A strand surface crowded with acidic side chains poses a chemical problem: a binder has to find the few greasy spots on it without stranding the charges around them. The target here, the putative beta-lactamase-inhibitor-like PepSY-like domain-containing protein from Dyadobacter, offered such a surface. All structures and binding outcomes below were computed, and none was measured.

Target sequence: MKTLSIYLMLILAAITGCDNEKVVDETSLPPQANEFIEAHFPDARISRVVRDRDDLLTSYDVILDNQVALEFDNKGECYSVDGTNDTKIPDSVIPLKVLEYVQTNYADHFITEWEKSKTTQEVKLSNRKELVFNLSGTFLRIDD

Starting 64-residue minibinder: MKIIDIKKLSNRIYDVIIKDKGKKWYVFVYQKKKNKPPKIVDGPPGPSEEAPKKYKDLVLKLLQ

Co-folded model of the target and the binder:
């Protein structure tokens, strides 16, 4: 077996084997994700679960029958809630400081999306503004 | 073979049903974000048979 062939096989394995989306049974969800859905979306049912494996990281995309889209990490912690049709998402999924900021400064609008990254969180409003906060809930900026 | 139905579960999810030689196959289409193209994802879960690549390729062309 030639040295170049070994490198080529390793490169192909890294490209093809690490990024994979698959429809899975809802029983594949971590229990914490099911608890989140029951607590915040009690009148909705799961329509589809898609497992995403990206570079050894596993996440779960959940679509509810009311068209809300959720994303959970491999432990079942929610990091994205999307109403999908500019539909209001429940206040209960939004950290209190972020919710209070929006209610104070954008009282005539509602939140349609929430997303958390490693360093920030953000919300999208019904006027399509995207507000960025630090993880403690302090406002940082508006993204265009 | 022919596409005999499209079952829309949501604005983000629909299943394309193909009949070929008396057998039905399901091709799962998923759009994770509104501003990203829909794609075909592997499935189904459990004991059901996954659609052959030729049917997935047909549906992929229709998404273009």
């Amino acid at each position: 077996m030639k040295t170049l062939s070994i490198y080529l096989m390793l490169i192909l394995a890294a490209i093809t084997g690490c990024d994979n989306e698959k429809v899975v049974d809802e029983t594949s969800l971590p229990p914490q994700a099911n608890e989140f859905i029951e607590a915040h979306f009690p009148d909705a049912r799961i329509s589809r679960v898609v497992r995403d494996r990206d570079d050894l990281l596993t996440s779960y995309d959940v679509i509810l029958d009311n068209q809300v889209a959720l994303e959970f990490d491999n432990k079942g912690e929610c990091y994205s809630v999307d109403g999908t049709n500019d539909t209001k998402i429940p206040d209960s999924v939004i950290p209190l400081k972020v919710l209070e900021y929006v209610q104070t400064n954008y009282a005539d609008h509602f939140i349609t999306e929430w997303e958390k990254s490693k360093t920030t969180q953000e919300v999208k409003l019904s006027n399509r503004k995207e507000l960025v906060f630090n993880l403690s809930g302090t406002f940082l900026r508006i993204d265009d | 073979m022919k596409i005999i139905d499209i079952k829309k579960l949501s604005n983000r999810i629909y299943d394309v049903i193909i009949k070929d030689k008396g057998k039905k196959w399901y091709v799962f289409v998923y759009q994770k974000k509104k501003n990203k193209p829909p794609k075909i994802v592997d499935g189904p879960p459990g004991p059901s048979e996954e659609a052959p690549k030729k049917y997935k390729d047909l549906v992929l062309k229709l998404l273009q």

## Design 1: R12Q, K39P

Binder R12, in a loop, formed a salt bridge with target D82, while K39, in strand 4, paired with target E21. Against the starting design, the R12Q/K39P variant lost on predicted affinity. It could not be placed reliably on the target. Both mutations removed a positive charge facing an acid, and proline may also have distorted the strand.

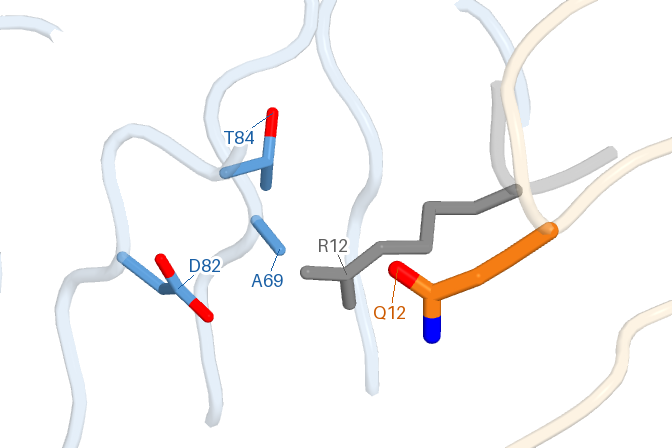
R12Q is overlaid on the earlier pose near target A69, D82 and T84, with the old side chain gray, the new one orange and target residues blue. These views use one predicted model apiece and draw its polar contacts as dashes; some don't hold up in repeat predictions, and the text doesn't count them.

## Design 2: V41Y, P44L

Binder V41, in strand 4, lay against target E21, and loop residue P44 grazed target V23. This variant was a keeper, predicted to bind better than the start. In a shifted pose, Y41 reached target V23 and V50 as well as E21, while L44 still only brushed V23. The ring plausibly covered more nonpolar surface, though the mutations were not tested separately. Both were carried forward.

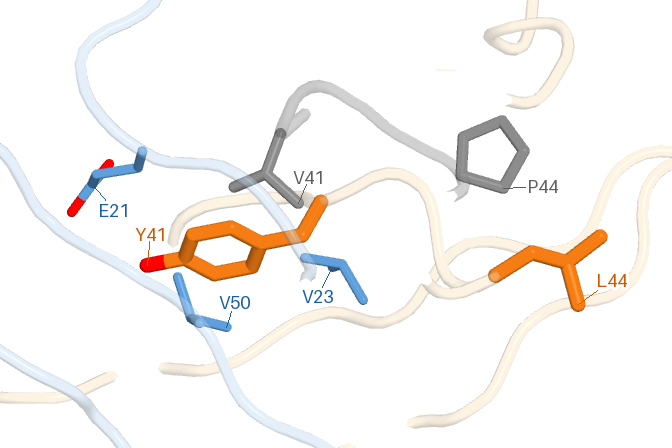
V41Y and P44L are shown with target E21, V23 and V50.

## Design 3: I13T, F28Q, L44A

Binder I13, in strand 2, touched target I63, Q67 and T84. F28, in strand 3, covered target V23, R48, V50 and I63, and L44 skimmed V23. With these mutations, the modelled complex was far less stable than with the best design so far. No dependable pose emerged, probably because two polar replacements stripped the cover from the target's hydrophobic patch.

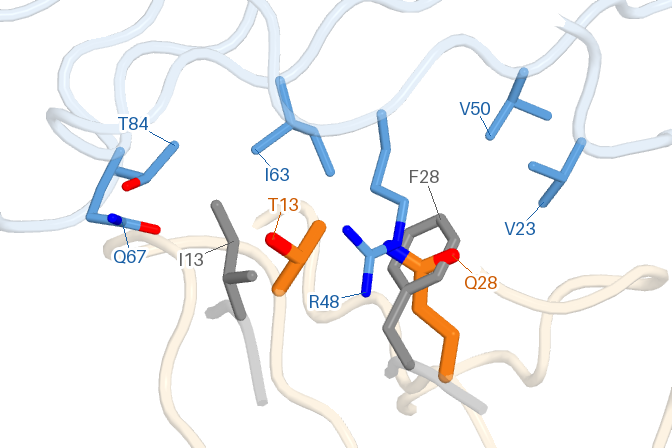
F28Q and I13T are overlaid on the earlier pose with target V23, R48, V50, I63, Q67 and T84.

## Design 4: K34L, Y41R

Binder loop residue K34 paired with target D86 and E113 but sat near the like charge of target K124. Y41 rested on target E21, V23 and V50. Against the best design so far, the variant lost heavily on predicted affinity. The pose moved, L34 found no lasting partner, and R41 touched target V50 and bridged to D52. That new pair apparently could not replace the ring and the lysine's salt bridges.

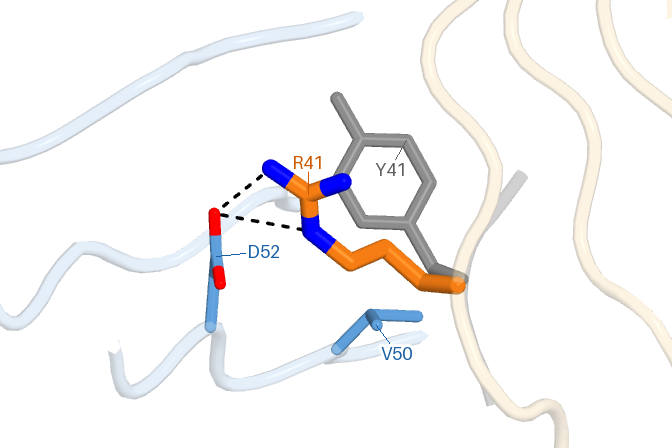
Y41R is shown with target V50 and D52, the old binder overlaid on the new pose.

## Design 5: R12K, Y41F, D42E

Binder R12 bridged to target D82 and E113, Y41 covered target E21, V23 and V50, and neighboring D42 just reached V23. The variant was dropped, with much weaker binding predicted. Its placement was uncertain, leaving no contacts to explain why. Even conservative swaps change something: lysine lacks arginine's broad hydrogen-bonding group, and phenylalanine lacks tyrosine's hydroxyl.

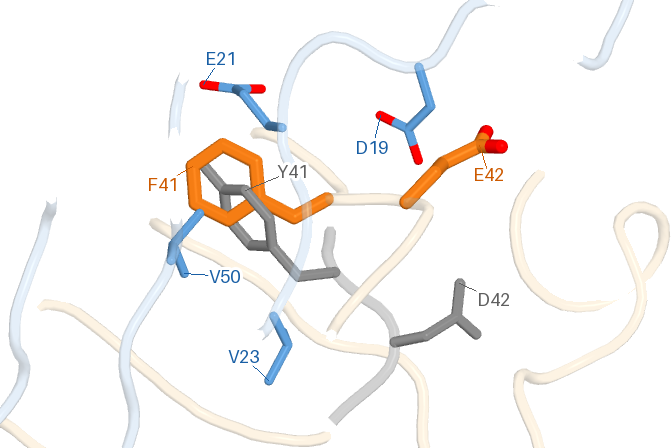
Y41F and D42E are overlaid on the earlier pose with target D19, E21, V23 and V50.

## Design 6: Y41R, G43D, P45R

Beyond binder Y41 and its contacts with target E21, V23 and V50, the G43 backbone hydrogen-bonded to target R48, and P45 lay along target V23, V24 and D25. The mutated complex was expected to be far less stable. No convincing arrangement was found. Three new charges may have suited this partly nonpolar edge poorly, and losing glycine and proline could have reshaped the loop.

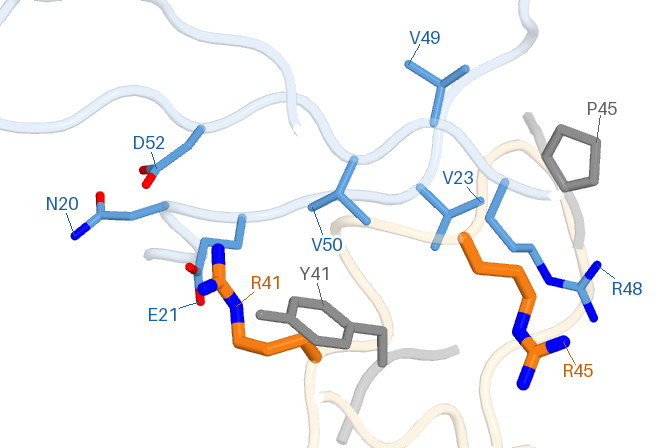
P45R and Y41R are overlaid on the earlier pose with target N20, E21, V23, R48, V49, V50 and D52.

## Design 7: D5E, S10N, N11D

In the binder's first strand, D5 had no regular partner, while S10 touched target Q67 and N85 and hydrogen-bonded to T84. Loop residue N11 hydrogen-bonded to target N85. The variant roughly tied the best design so far on predicted affinity and was not kept. In a shifted pose, N10 hydrogen-bonded to both target Q67 and T84, but E5 and D11 held no contacts. Gains and losses may have cancelled.

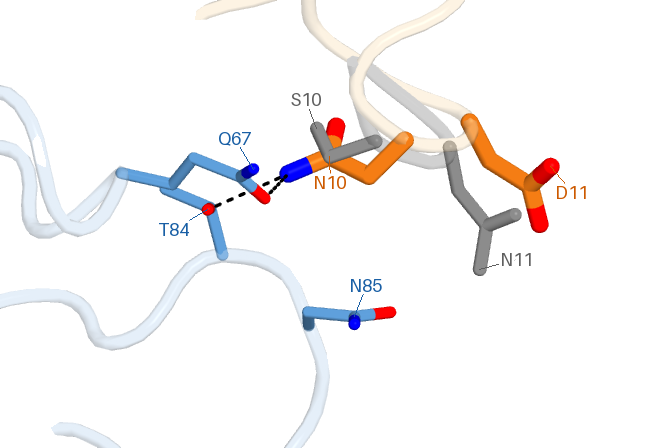
S10N and N11D are shown with target Q67, T84 and N85, the old binder overlaid on the new pose.

## Design 8: Y30I, K32E

Binder Y30, in strand 3, sat against target I63 and A69, and loop residue K32 bridged to target D61 and E71. This pair was discarded, as computed binding was far worse. The binder had no trustworthy pose. Glutamate facing two carboxylates would be expected to repel them, although the lost ring may also have mattered.

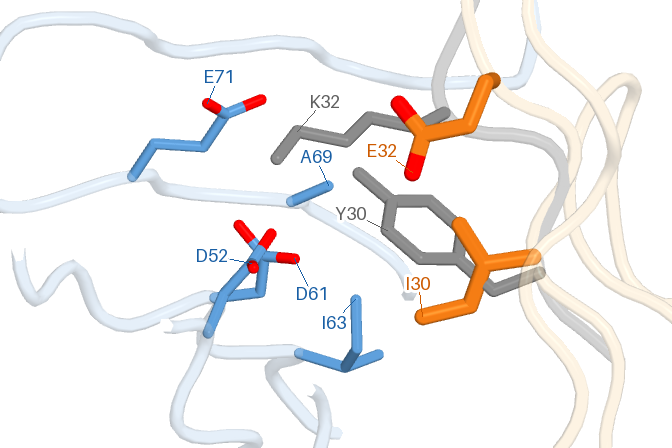
K32E and Y30I are shown with target D52, D61, I63, A69 and E71.

## Design 9: Y41H, E50T

Binder Y41 spanned target E21, V23 and V50, whereas the binder's loop residue E50 made no persistent contact. With both mutated, the complex was predicted to be much less stable. H41 kept target E21 and V50 but not V23, and the shifted binder lost its K32 bridge to target D61 and its K34 bridge to target D86. With T50 also out of contact, the smaller, more polar ring was the likelier cause.

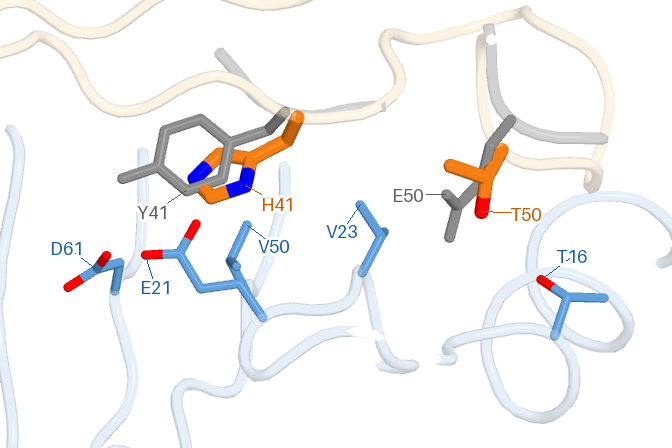
Y41H and E50T are shown with target T16, E21, V23, V50 and D61, the old binder overlaid on the new pose.

## Design 10: S10H, P45W

Binder S10 nestled against target Q67, T84 and N85, and P45 against target V23, V24 and D25. The variant fell far behind the best design so far in predicted affinity. It had no well-defined position on the target. Either large ring may have crowded a spot that a compact residue had filled.

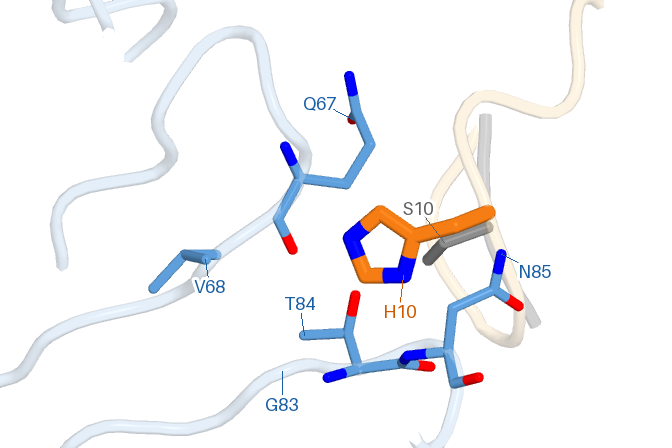
S10H is overlaid on the earlier pose with target Q67, V68, G83, T84 and N85.

## Design 11: N11H, Y41H

Binder N11 hydrogen-bonded to target N85, and Y41 lay across target E21, V23 and V50. The double histidine variant was set aside, predicted to bind far worse. Its pose was unresolved. H41 had now appeared in two large losses with different companions, strengthening the suspicion that it was a poor substitute for tyrosine.

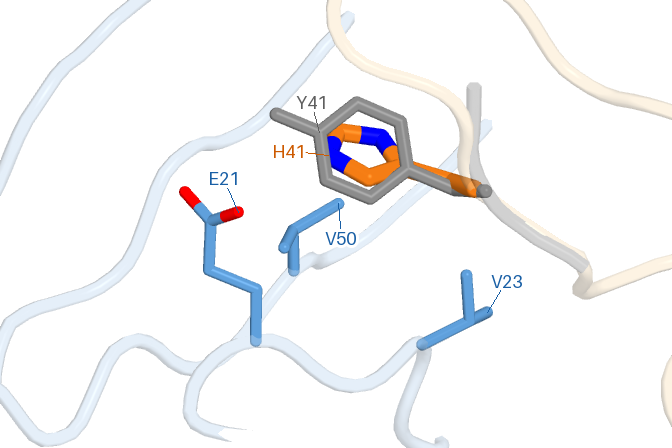
Y41H is overlaid on the earlier pose with target E21, V23 and V50.

## Design 12: F28Y, K32E, K34R

Binder F28 covered target V23, R48, V50 and I63. K32 paired with target D61 and E71, and K34 with target D86 and E113. These mutations made the modelled complex far less stable. Again no reliable pose appeared. The charge reversal shared with design 8 was the obvious suspect, though a hydroxyl on the hydrophobic patch could have added to the cost.

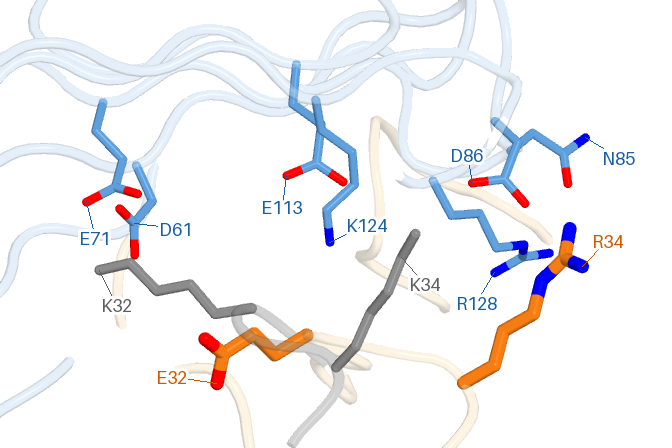
K34R and K32E are overlaid on the earlier pose with target D61, E71, N85, D86, E113, K124 and R128.

## Design 13: K32R, Y41W, G43E

Binder K32 bridged to target D61 and E71, Y41 contacted target E21, V23 and V50, and the G43 backbone bonded to target R48. Against the best design so far, predicted affinity dropped sharply. In the altered pose, W41 hydrogen-bonded to target E21 and touched V50, and E43 paired with target R48. However, R32 scarcely reached target E71, and binder K34 lost both its bridges. The new interactions seemingly did not repay the old ones.

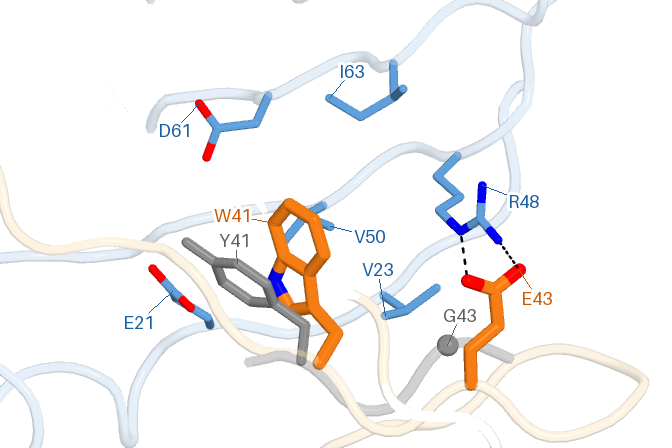
Y41W and G43E are shown with target E21, V23, R48, V50, D61 and I63.

## Design 14: F28Y, Y30I, L44I

Binder F28 and Y30 together covered target V23, R48, V50, I63 and A69, with L44 at the fringe of V23. The variant was dropped for far poorer predicted binding, and its pose was uncertain. F28Y and Y30I had each accompanied K32E before. This loss with K32 intact suggested that the aromatic pair mattered too, without singling out either ring.

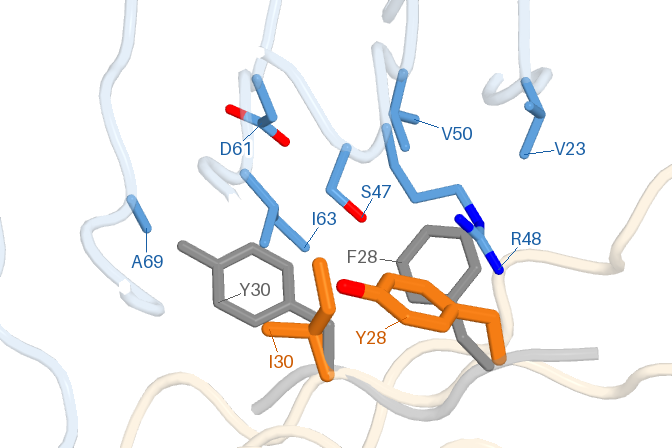
F28Y and Y30I are overlaid on the earlier pose with target V23, S47, R48, V50, D61, I63 and A69.

## Design 15: L9F, D20E

Binder L9, in strand 1, touched only target Q67, and D20, in strand 2, had no lasting contact. With these mutations, the complex was predicted to be more stable than with the best design so far. F9 reached target I63, D65 and Q67, with a backbone hydrogen bond to Q67, while E20 stayed uninvolved. The ring's wider reach was the likelier source of the gain. Both mutations were carried forward.

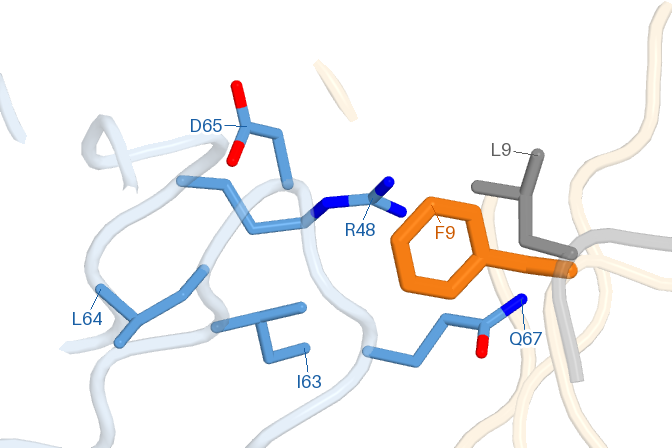
L9F is shown with target R48, I63, L64, D65 and Q67.

## Design 16: S10N, P38L, K54E

Binder S10 touched target Q67 and N85 and hydrogen-bonded to T84. Neither loop residue P38 nor helix residue K54 held a contact. The variant beat the best design so far on predicted affinity, and all three mutations were kept. N10 retained the T84 bond and N85 contact, while L38 and E54 remained without partners. As the pose shifted, binder I13, Y30 and K32 regained contacts with target Q67, I63 and D61, respectively, but F9 lost its added ones. These trades did not clearly explain the gain.

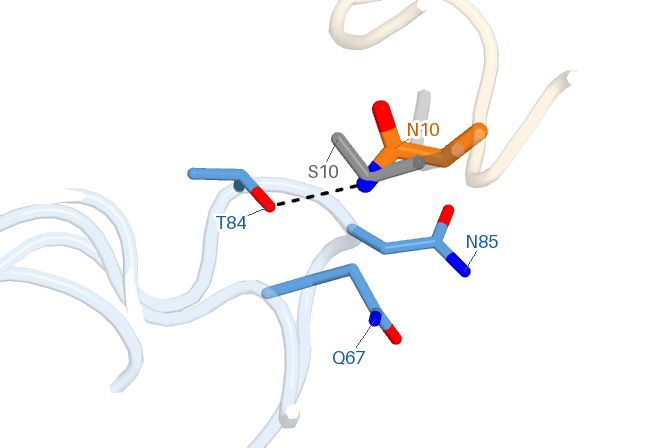
S10N is shown with target Q67, T84 and N85.

## Design 17: Y30V, P45I

Binder Y30 leaned on target I63 and A69, and P45 on target V23, V24 and D25. The variant was discarded, expected to bind much more weakly. It could not be positioned with confidence. Both replacements were hydrophobic, which suggested that the reach of tyrosine or the rigidity of proline counted for more than greasiness alone.

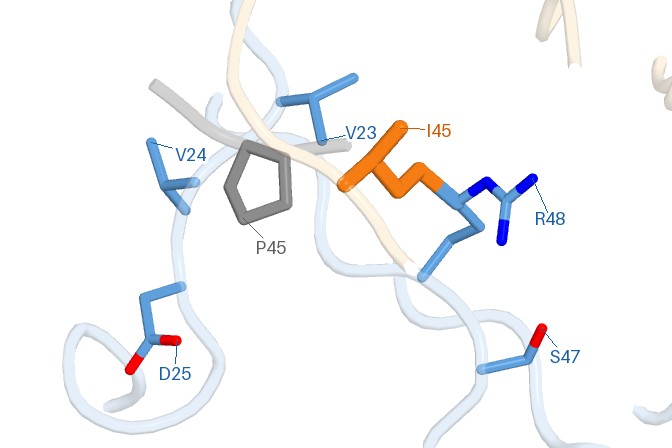
P45I is shown with target V23, V24, D25, S47 and R48.

## Design 18: N10D, F28M

Binder N10 hydrogen-bonded to target T84 and touched N85, while F28 covered target R48, V50 and I63. The mutated complex was computed to be far less stable. In a shifted pose, D10 touched only target Q67, and M28 reached target V23, R48 and V50 but not I63. An acid near an acidic surface and the loss of a flat ring were both plausible costs.

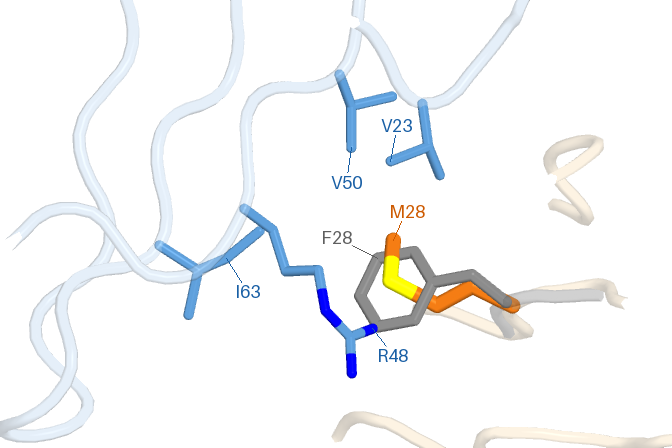
F28M is shown with target V23, R48, V50 and I63, the old binder overlaid on the new pose.

## What the predictions favor

Design 16 was the overall best, with a confidently modelled interface and far better predicted binding than the start. It carried L9F, S10N, D20E, P38L, V41Y, P44L and K54E.

Final sequence: MKIIDIKKFNNRIYDVIIKEKGKKWYVFVYQKKKNKPLKIYDGLPGPSEEAPKEYKDLVLKLLQ

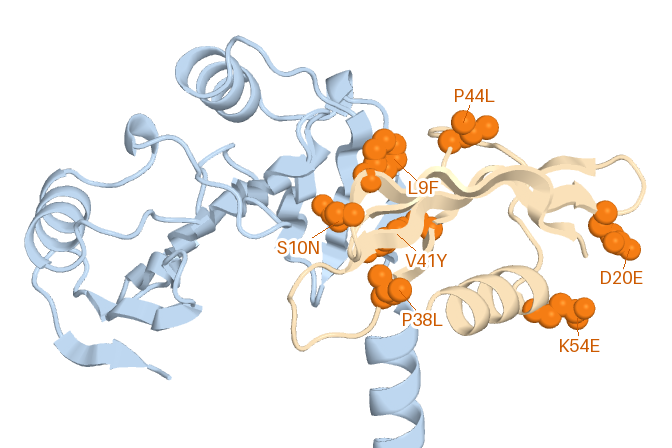
The final complex shows the target in pale blue, the binder in pale orange and the side chains changed from the start as orange spheres.

The predictions favored hydrophobic cover over target V50, I63 and A69, supplied by binder I13, F28, Y30 and Y41. They also favored F9 against target Q67, a small neutral hydrogen-bonding residue at binder position 10 beside target T84, and a G43–P45 loop reaching target R48 and V23–D25.

Around that core, the favored design matched charges: binder R12 with target D82, K32 with D61 and E71, K33 with E71 and E115, K39 with E21, and binder D15 with target R48.

Since mutations always came in groups, the cautions are inferences. The predictions argued against an acid at binder position 32, replacing the rings at 28, 30 or 41, exchanging P45 for something larger, and trading an established set of contacts for a new salt bridge.